Interviewer: How does a binder grip strands lined with small polar side chains and scattered negative charges, with little exposed grease to hold? That is the problem on this copper amine oxidase-like N-terminal domain-containing protein from Capsulimonas.

The target reads: MSYTLNGQAVALTEEPHEKDGVVYVPLKEVVTALGGTVTWDNETKTAAATIGQWTATFQMAENTADVNGTAVTYSAPSYVDNGELYVPVDFFQQAYGYKLAGSGTDVSLSV

The starting nanobody, numbered sequentially along its chain, reads: EVQLVESGGGVVQPGGSLRLSCVASRIDYILLLVAWYRQTPGNQRDWLATIFRTGKTIYADSVKGRFTVSRDNAKNTVYLQMNSLRPEDTALYYCRDIVGNYWGQGTLVTVSS

Co-folded model of the target and the binder:
Amino acid sequence: MSYTLNGQAVALTEEPHEKDGVVYVPLKEVVTALGGTVTWDNETKTAAATIGQWTATFQMAENTADVNGTAVTYSAPSYVDNGELYVPVDFFQQAYGYKLAGSGTDVSLSV
Amino acid sequence: EVQLVESGGGVVQPGGSLRLSCVASRIDYILLLVAWYRQTPGNQRDWLATIFRTGKTIYADSVKGRFTVSRDNAKNTVYLQMNSLRPEDTALYYCRDIVGNYWGQGTLVTVSS
Repeated sequence: MSYTLNGQAVALTEEPHEKDGVVYVPLKEVVTALGGTVTWDNETKTAAATIGQWTATFQMAENTADVNGTAVTYSAPSYVDNGELYVPVDFFQQAYGYKLAGSGTDVSLSV
Repeated sequence: EVQLVESGGGVVQPGGSLRLSCVASRIDYILLLVAWYRQTPGNQRDWLATIFRTGKTIYADSVKGRFTVSRDNAKNTVYLQMNSLRPEDTALYYCRDIVGNYWGQGTLVTVSS
């Protein structure tokens, strides 16, 4: 297990990935574990990820998102691998204000 | 339950213009990520354009330069401005809220040749 979410160890299907110095996490699994929802539009490769009152909307392969009308920037472009959308872990800090901790493939997100 | 409501469809001559509007059925539902589609009988819905709450837009190549999607966030309304209309643009036009996956019933646009 490589995730601590709000102080609790969580078992997700997909491990965090490190690529070119950036730690990536599976968007849908992490958002769902944080109590949120994800919708996907395959036509435009756009995602909407909602946690609480905050909805981040963004195109795949870009490093910016719209959070309730405000643009934010995260460290690297998102990507799809084997049918899963991965985002840099700092997406959660930039979009929702989570505090990031951990090293390598150990990911900690807390409020 | 939220539904989207399209309006502004009608009959126009080739070369004409129409402006479509899209609102949510519930006054308290904020539109964040909205897309426009169109459909002719017997065919799949074609995506036309998408607009983010920030005003960022994406267009299908088929309508780029002729159609403009815009929004007025104070009115919680999304628009599709259609210019230089052609008979091939005759279709039922829909808006969709991508966040909630809500659709409208569509508004008919007829371009008479």

Designer: Every structure and binding effect here comes from computation rather than measurement. We compare each mutant with the template, meaning the best design so far.

Interviewer: What does F52L do in the binder's CDR2?

Designer: It is predicted to be very harmful. The ring lies across target T46, T57, F58 and D66, and with leucine no reliable bound arrangement emerges. A broad, flat side chain probably covers these strands better.

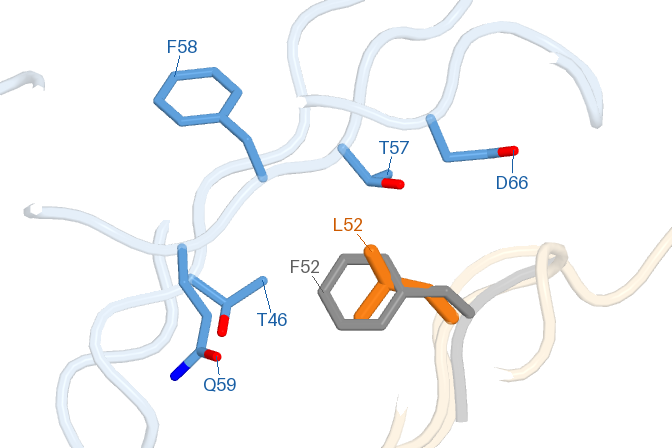
F52L near target T46, T57, F58 and D66, with the old side chain gray, the new one orange and target residues blue. Throughout, dashed lines are the polar contacts of just the one model drawn; the text counts only contacts that most of the models share.

Interviewer: And G100N, in CDR3?

Designer: That is predicted to be helpful, and it enters the template. Neither residue touches the target consistently, so contacts don't explain the gain. Replacing flexible glycine might steady the loop.

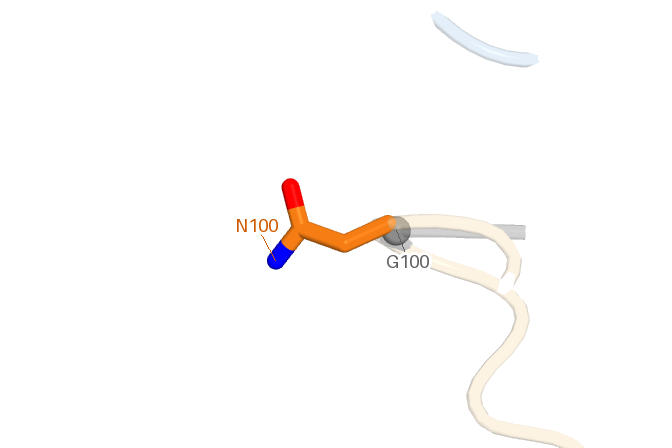
G100N, with no target residue close enough to be drawn.

Interviewer: What about R53L with K56R, both in CDR2?

Designer: The pair is predicted to be very harmful. In the template, R53 rests against target G69 and hydrogen-bonds to D66 through its backbone, while K56 bonds to target Q59 and forms a salt bridge with E62. The mutant has no dependable placement, and neither edit can be singled out.

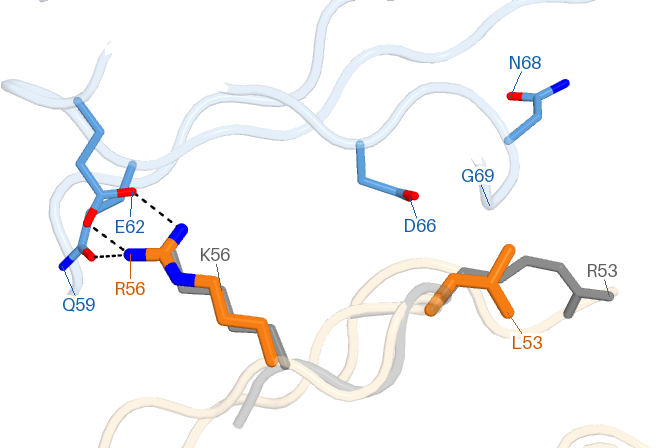
R53L and K56R near target Q59, E62, D66 and G69.

Interviewer: Suppose we combine T50H in CDR2 with V99Q in CDR3.

Designer: Together they are predicted to be severely harmful. Binder T50 only grazes target T44, and V99 sits against target T55. Both replacements are larger and could crowd the interface, but the docking becomes too uncertain to tell.

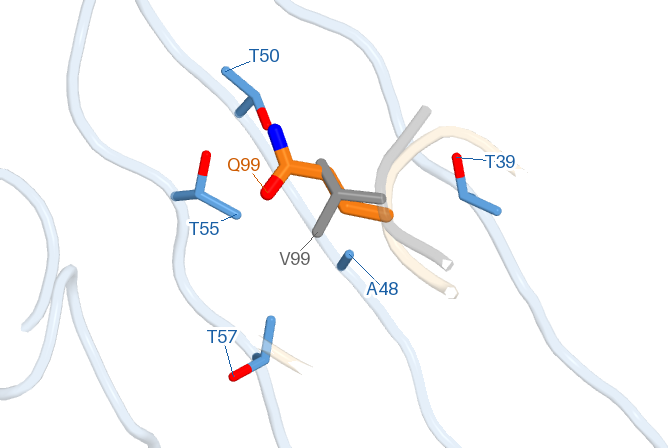
V99Q near target T39, A48 and T55.

Interviewer: How does R53N fare?

Designer: It is predicted to be very harmful, with no trustworthy complex. Asparagine could in principle keep the backbone bond to target D66, so the loss may reflect a short polar side chain covering the G69 loop poorly.

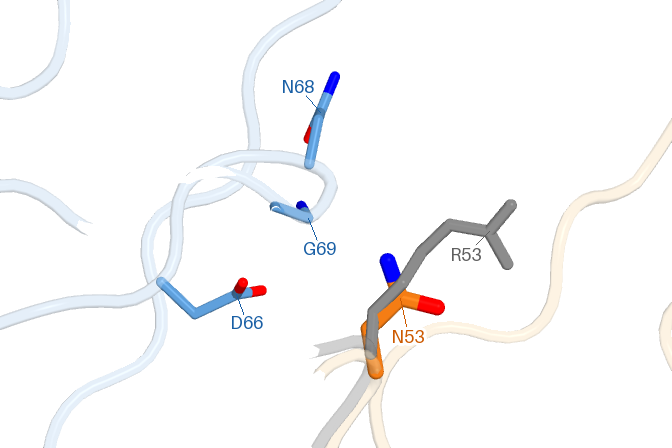
R53N near target D66, N68 and G69.

Interviewer: In CDR1, what comes of L32Y with L33I?

Designer: These edits are predicted to be strongly harmful. The leucines touch target T55 and T57 respectively, and the mutant finds no convincing position. Added bulk at 32 or altered branching at 33 could be responsible.

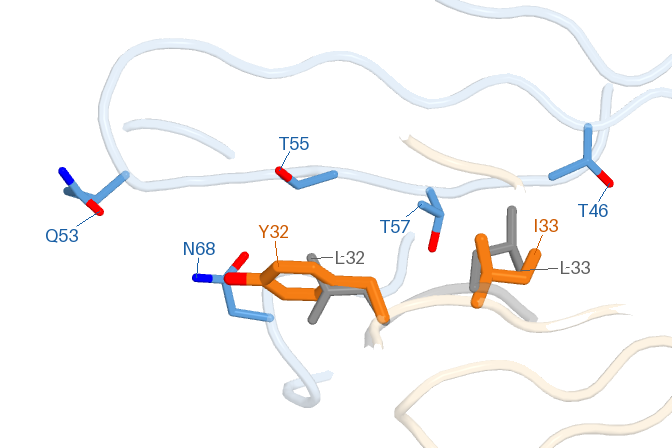
L32Y and L33I, laid onto the earlier design's pose, near target T55, T57 and N68.

Interviewer: And T50H paired with K56M?

Designer: This mutant's edits are predicted to be very harmful. Histidine makes fuller contact with target T44, but binder I58 loses its own contact there. Uncharged methionine gives up lysine's bonds to target Q59 and E62. Either disruption could account for the result.

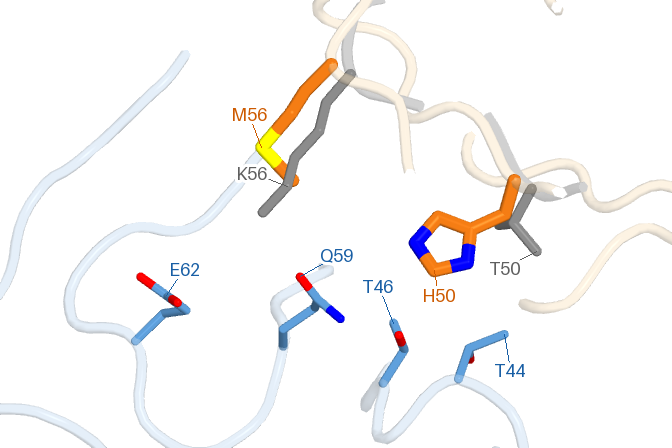
T50H and K56M near target T44, Q59 and E62.

Interviewer: What does L33I do alone?

Designer: By itself it is predicted to be very harmful. Leucine nestles against target T57, whereas its isomer leaves the complex unresolved. Branching next to the backbone apparently fits badly. This edit could explain the earlier CDR1 result, leaving L32Y unjudged.

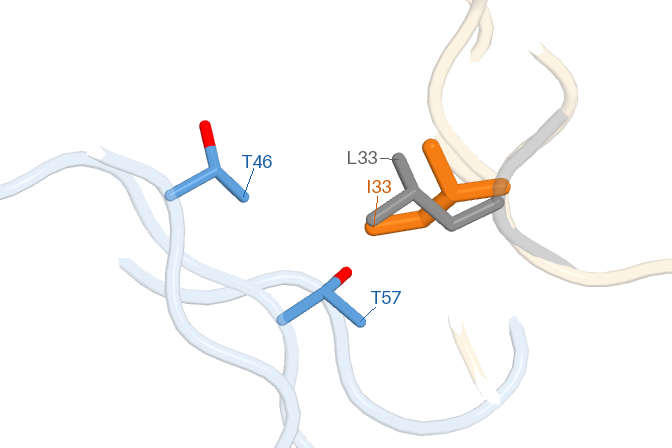
L33I, laid onto the earlier design's pose, near target T46 and T57.

Interviewer: Back in CDR2, how about R53M with T54I?

Designer: The combination is predicted to be helpful, and both edits join the template. Methionine touches target N68 as well as G69. Isoleucine gives up threonine's side-chain hydrogen bond to target D66 but reaches T70, and both backbone bonds to D66 survive. Wider nonpolar coverage seems to outweigh the lost bond, though the credit can't be divided.

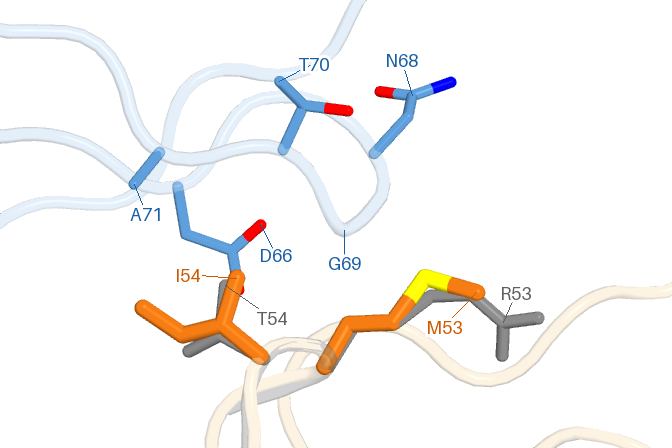
R53M and T54I near target D66, N68, G69 and T70.

Interviewer: From there, what about M53L with I54T?

Designer: They are predicted to be very harmful. Leucine still meets target N68 and G69, but threonine retains only a touch on D66, and both backbone bonds to that residue disappear. The pair may shift the loop out of register.

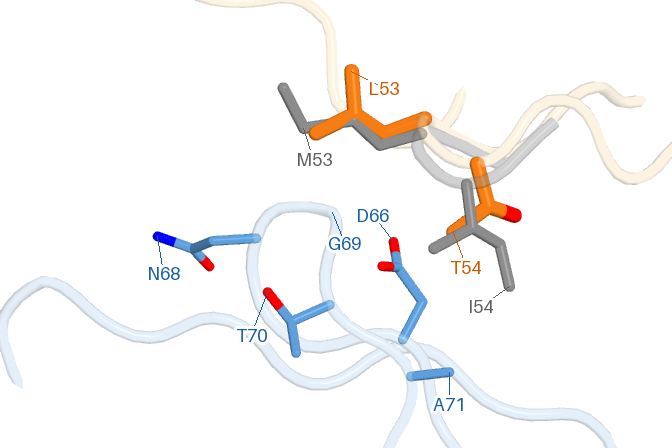
M53L and I54T near target D66, N68, G69 and T70.

Interviewer: What happens with L32H?

Designer: Histidine is predicted to be helpful, so the template takes it. It preserves leucine's contact with target T55 and also reaches N68, forming a hydrogen bond. A ring with polar nitrogens seems well suited to a spot between a threonine and an amide.

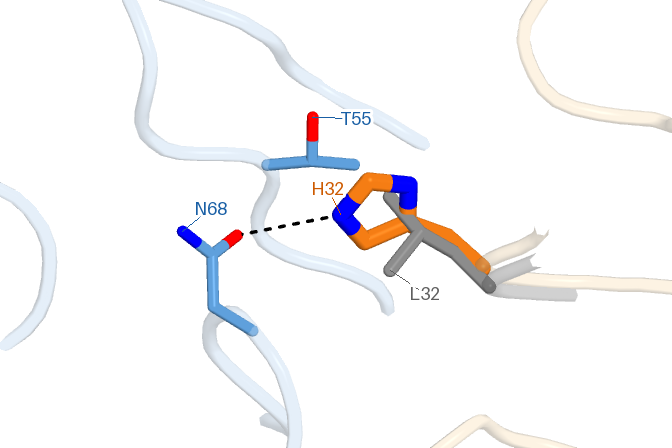
L32H near target T55 and N68.

Interviewer: And then H32F?

Designer: That edit is predicted to be harmful. Phenylalanine still touches target T55 and N68, but its ring cannot make the hydrogen bond. This suggests histidine offers more than shape.

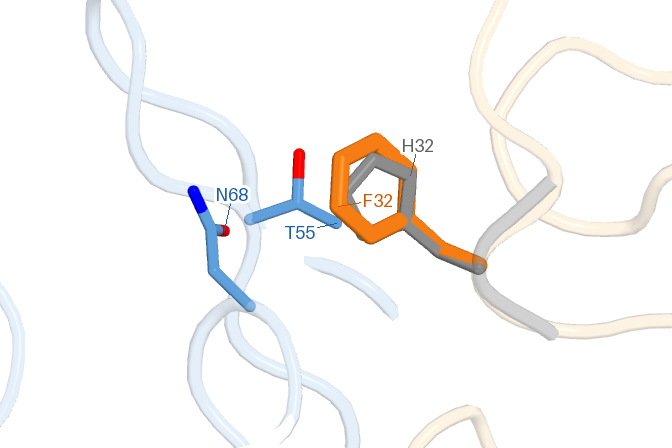
H32F near target T55 and N68.

Interviewer: What of I58Q, in CDR2?

Designer: Glutamine is predicted to be very harmful. It stays against target T44 and trades isoleucine's packing with Q59 for a hydrogen bond, while binder F52 loses contact with target D66. The new bond probably doesn't repay the disturbed fit.

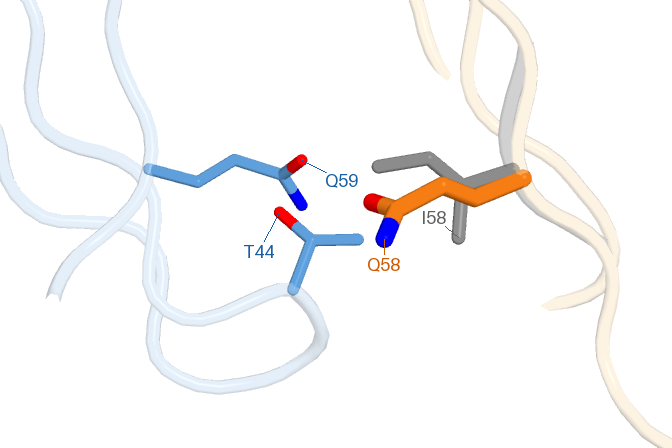
I58Q near target T44 and Q59.

Interviewer: Where does M53A leave us?

Designer: It is predicted to be harmful, and methionine stays. Alanine keeps the backbone bond to target D66 but no longer touches N68 or G69, so the side chain's reach appears to matter in its own right.

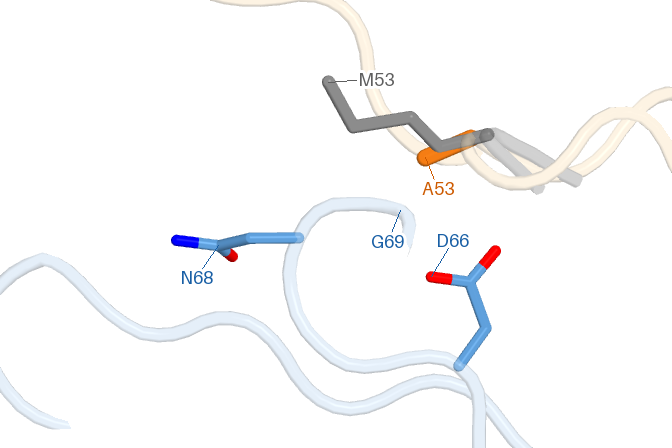
M53A near target D66, N68 and G69.

Interviewer: How does F52L fare on the present template?

Designer: Here too it is predicted to be very harmful. This time leucine can be placed, keeping target T57 and D66 but losing T46. That supports the idea that the ring is needed to span the strands.

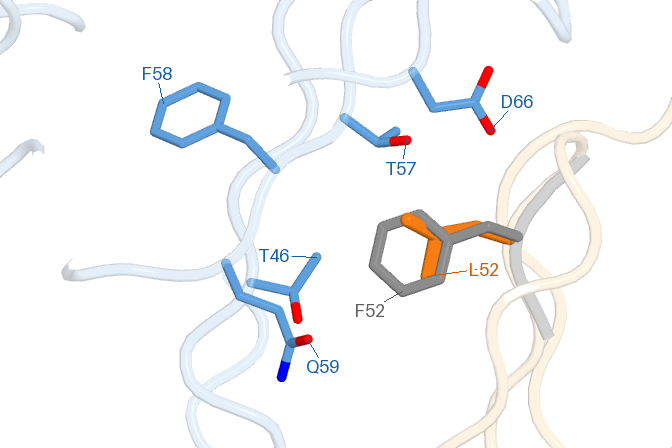
F52L near target T46, T57 and D66.

Interviewer: What about K56R together with I58V?

Designer: Jointly they are predicted to be harmful. Arginine preserves the bonds to target Q59 and E62 and also leans against Q59. The shorter valine keeps target T44 but loses Q59. That gap is a plausible cause, though arginine may contribute.

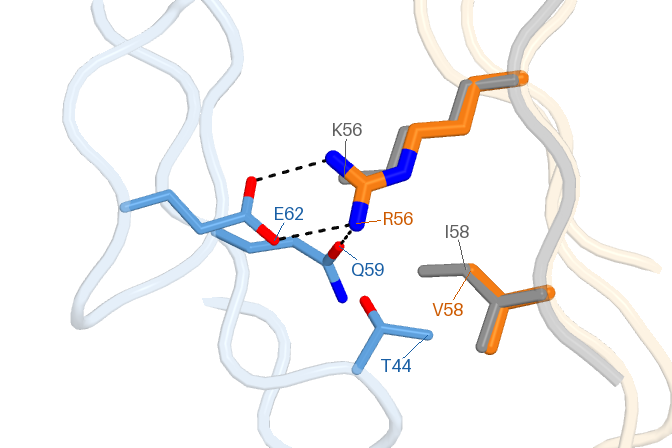
K56R and I58V near target T44, Q59 and E62.

Interviewer: And L33H, in CDR1?

Designer: It is predicted to be very harmful. With a polar ring replacing the leucine beside target T57, no credible complex forms in the model. Taken with L33I, this suggests a spot that is particular about shape.

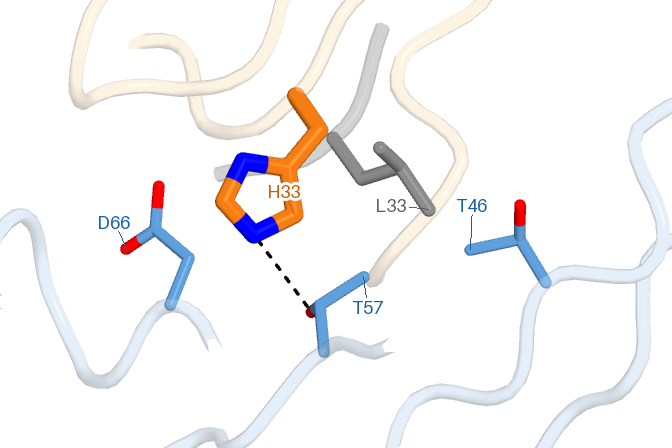
L33H near target T46, T57 and D66.

Interviewer: What does I98Q do in CDR3?

Designer: It is predicted to be neutral, and the template keeps isoleucine. Glutamine maintains the contact with target D41 and adds a backbone bond to T39, while binder F52 picks up target F58. The extra contacts bring no clear gain, for reasons they don't reveal.

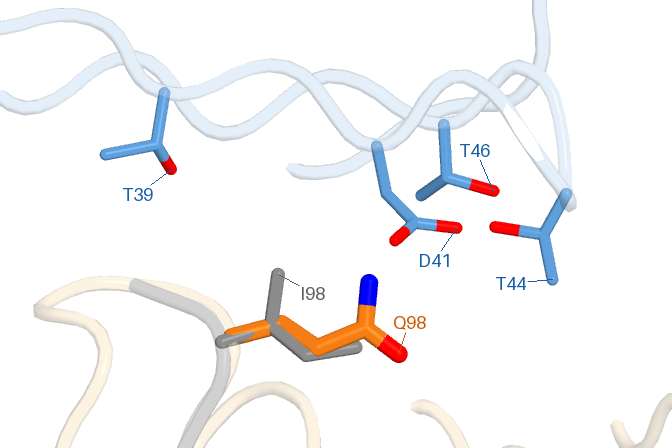
I98Q near target T39 and D41.

Interviewer: Which design comes out best overall?

Designer: The one carrying L32H, R53M, T54I and G100N. It is predicted to bind far better than the start, with a confidently modelled interface.

Its sequence is: EVQLVESGGGVVQPGGSLRLSCVASRIDYILHLVAWYRQTPGNQRDWLATIFMIGKTIYADSVKGRFTVSRDNAKNTVYLQMNSLRPEDTALYYCRDIVNNYWGQGTLVTVSS

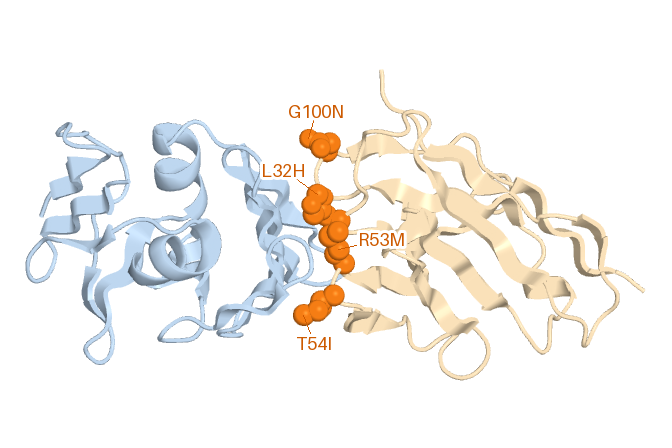
The final complex, with the target pale blue, the binder pale orange and side chains that differ from the start as orange spheres.

Interviewer: So what does this target want from a binder?

Designer: The predictions favor close-fitting nonpolar side chains over the strands, with well-placed polar partners around them. Binder F52 supplies a ring across target T46, T57 and D66, L33 fits against T57, and I58 spans T44 and Q59. Binder M53 and I54 cover the target's N68 to A71 stretch while their backbones bond to D66. H32 adds a hydrogen bond to target N68, and N100 is favored without lasting contact.

The model also retains positive charges, binder K56 by target E62 and binder R96 by target D41. Binder W47 meets target E43 and T44, and V99 meets T39, A48 and T55. No single edit establishes the value of these four, while position 98 accepts isoleucine or glutamine.

The predictions argue against leucine at 52, isoleucine or histidine at 33, short side chains at 53, phenylalanine at 32 and glutamine at 58. On this surface, they favor a new hydrogen bond when it preserves the packing around it.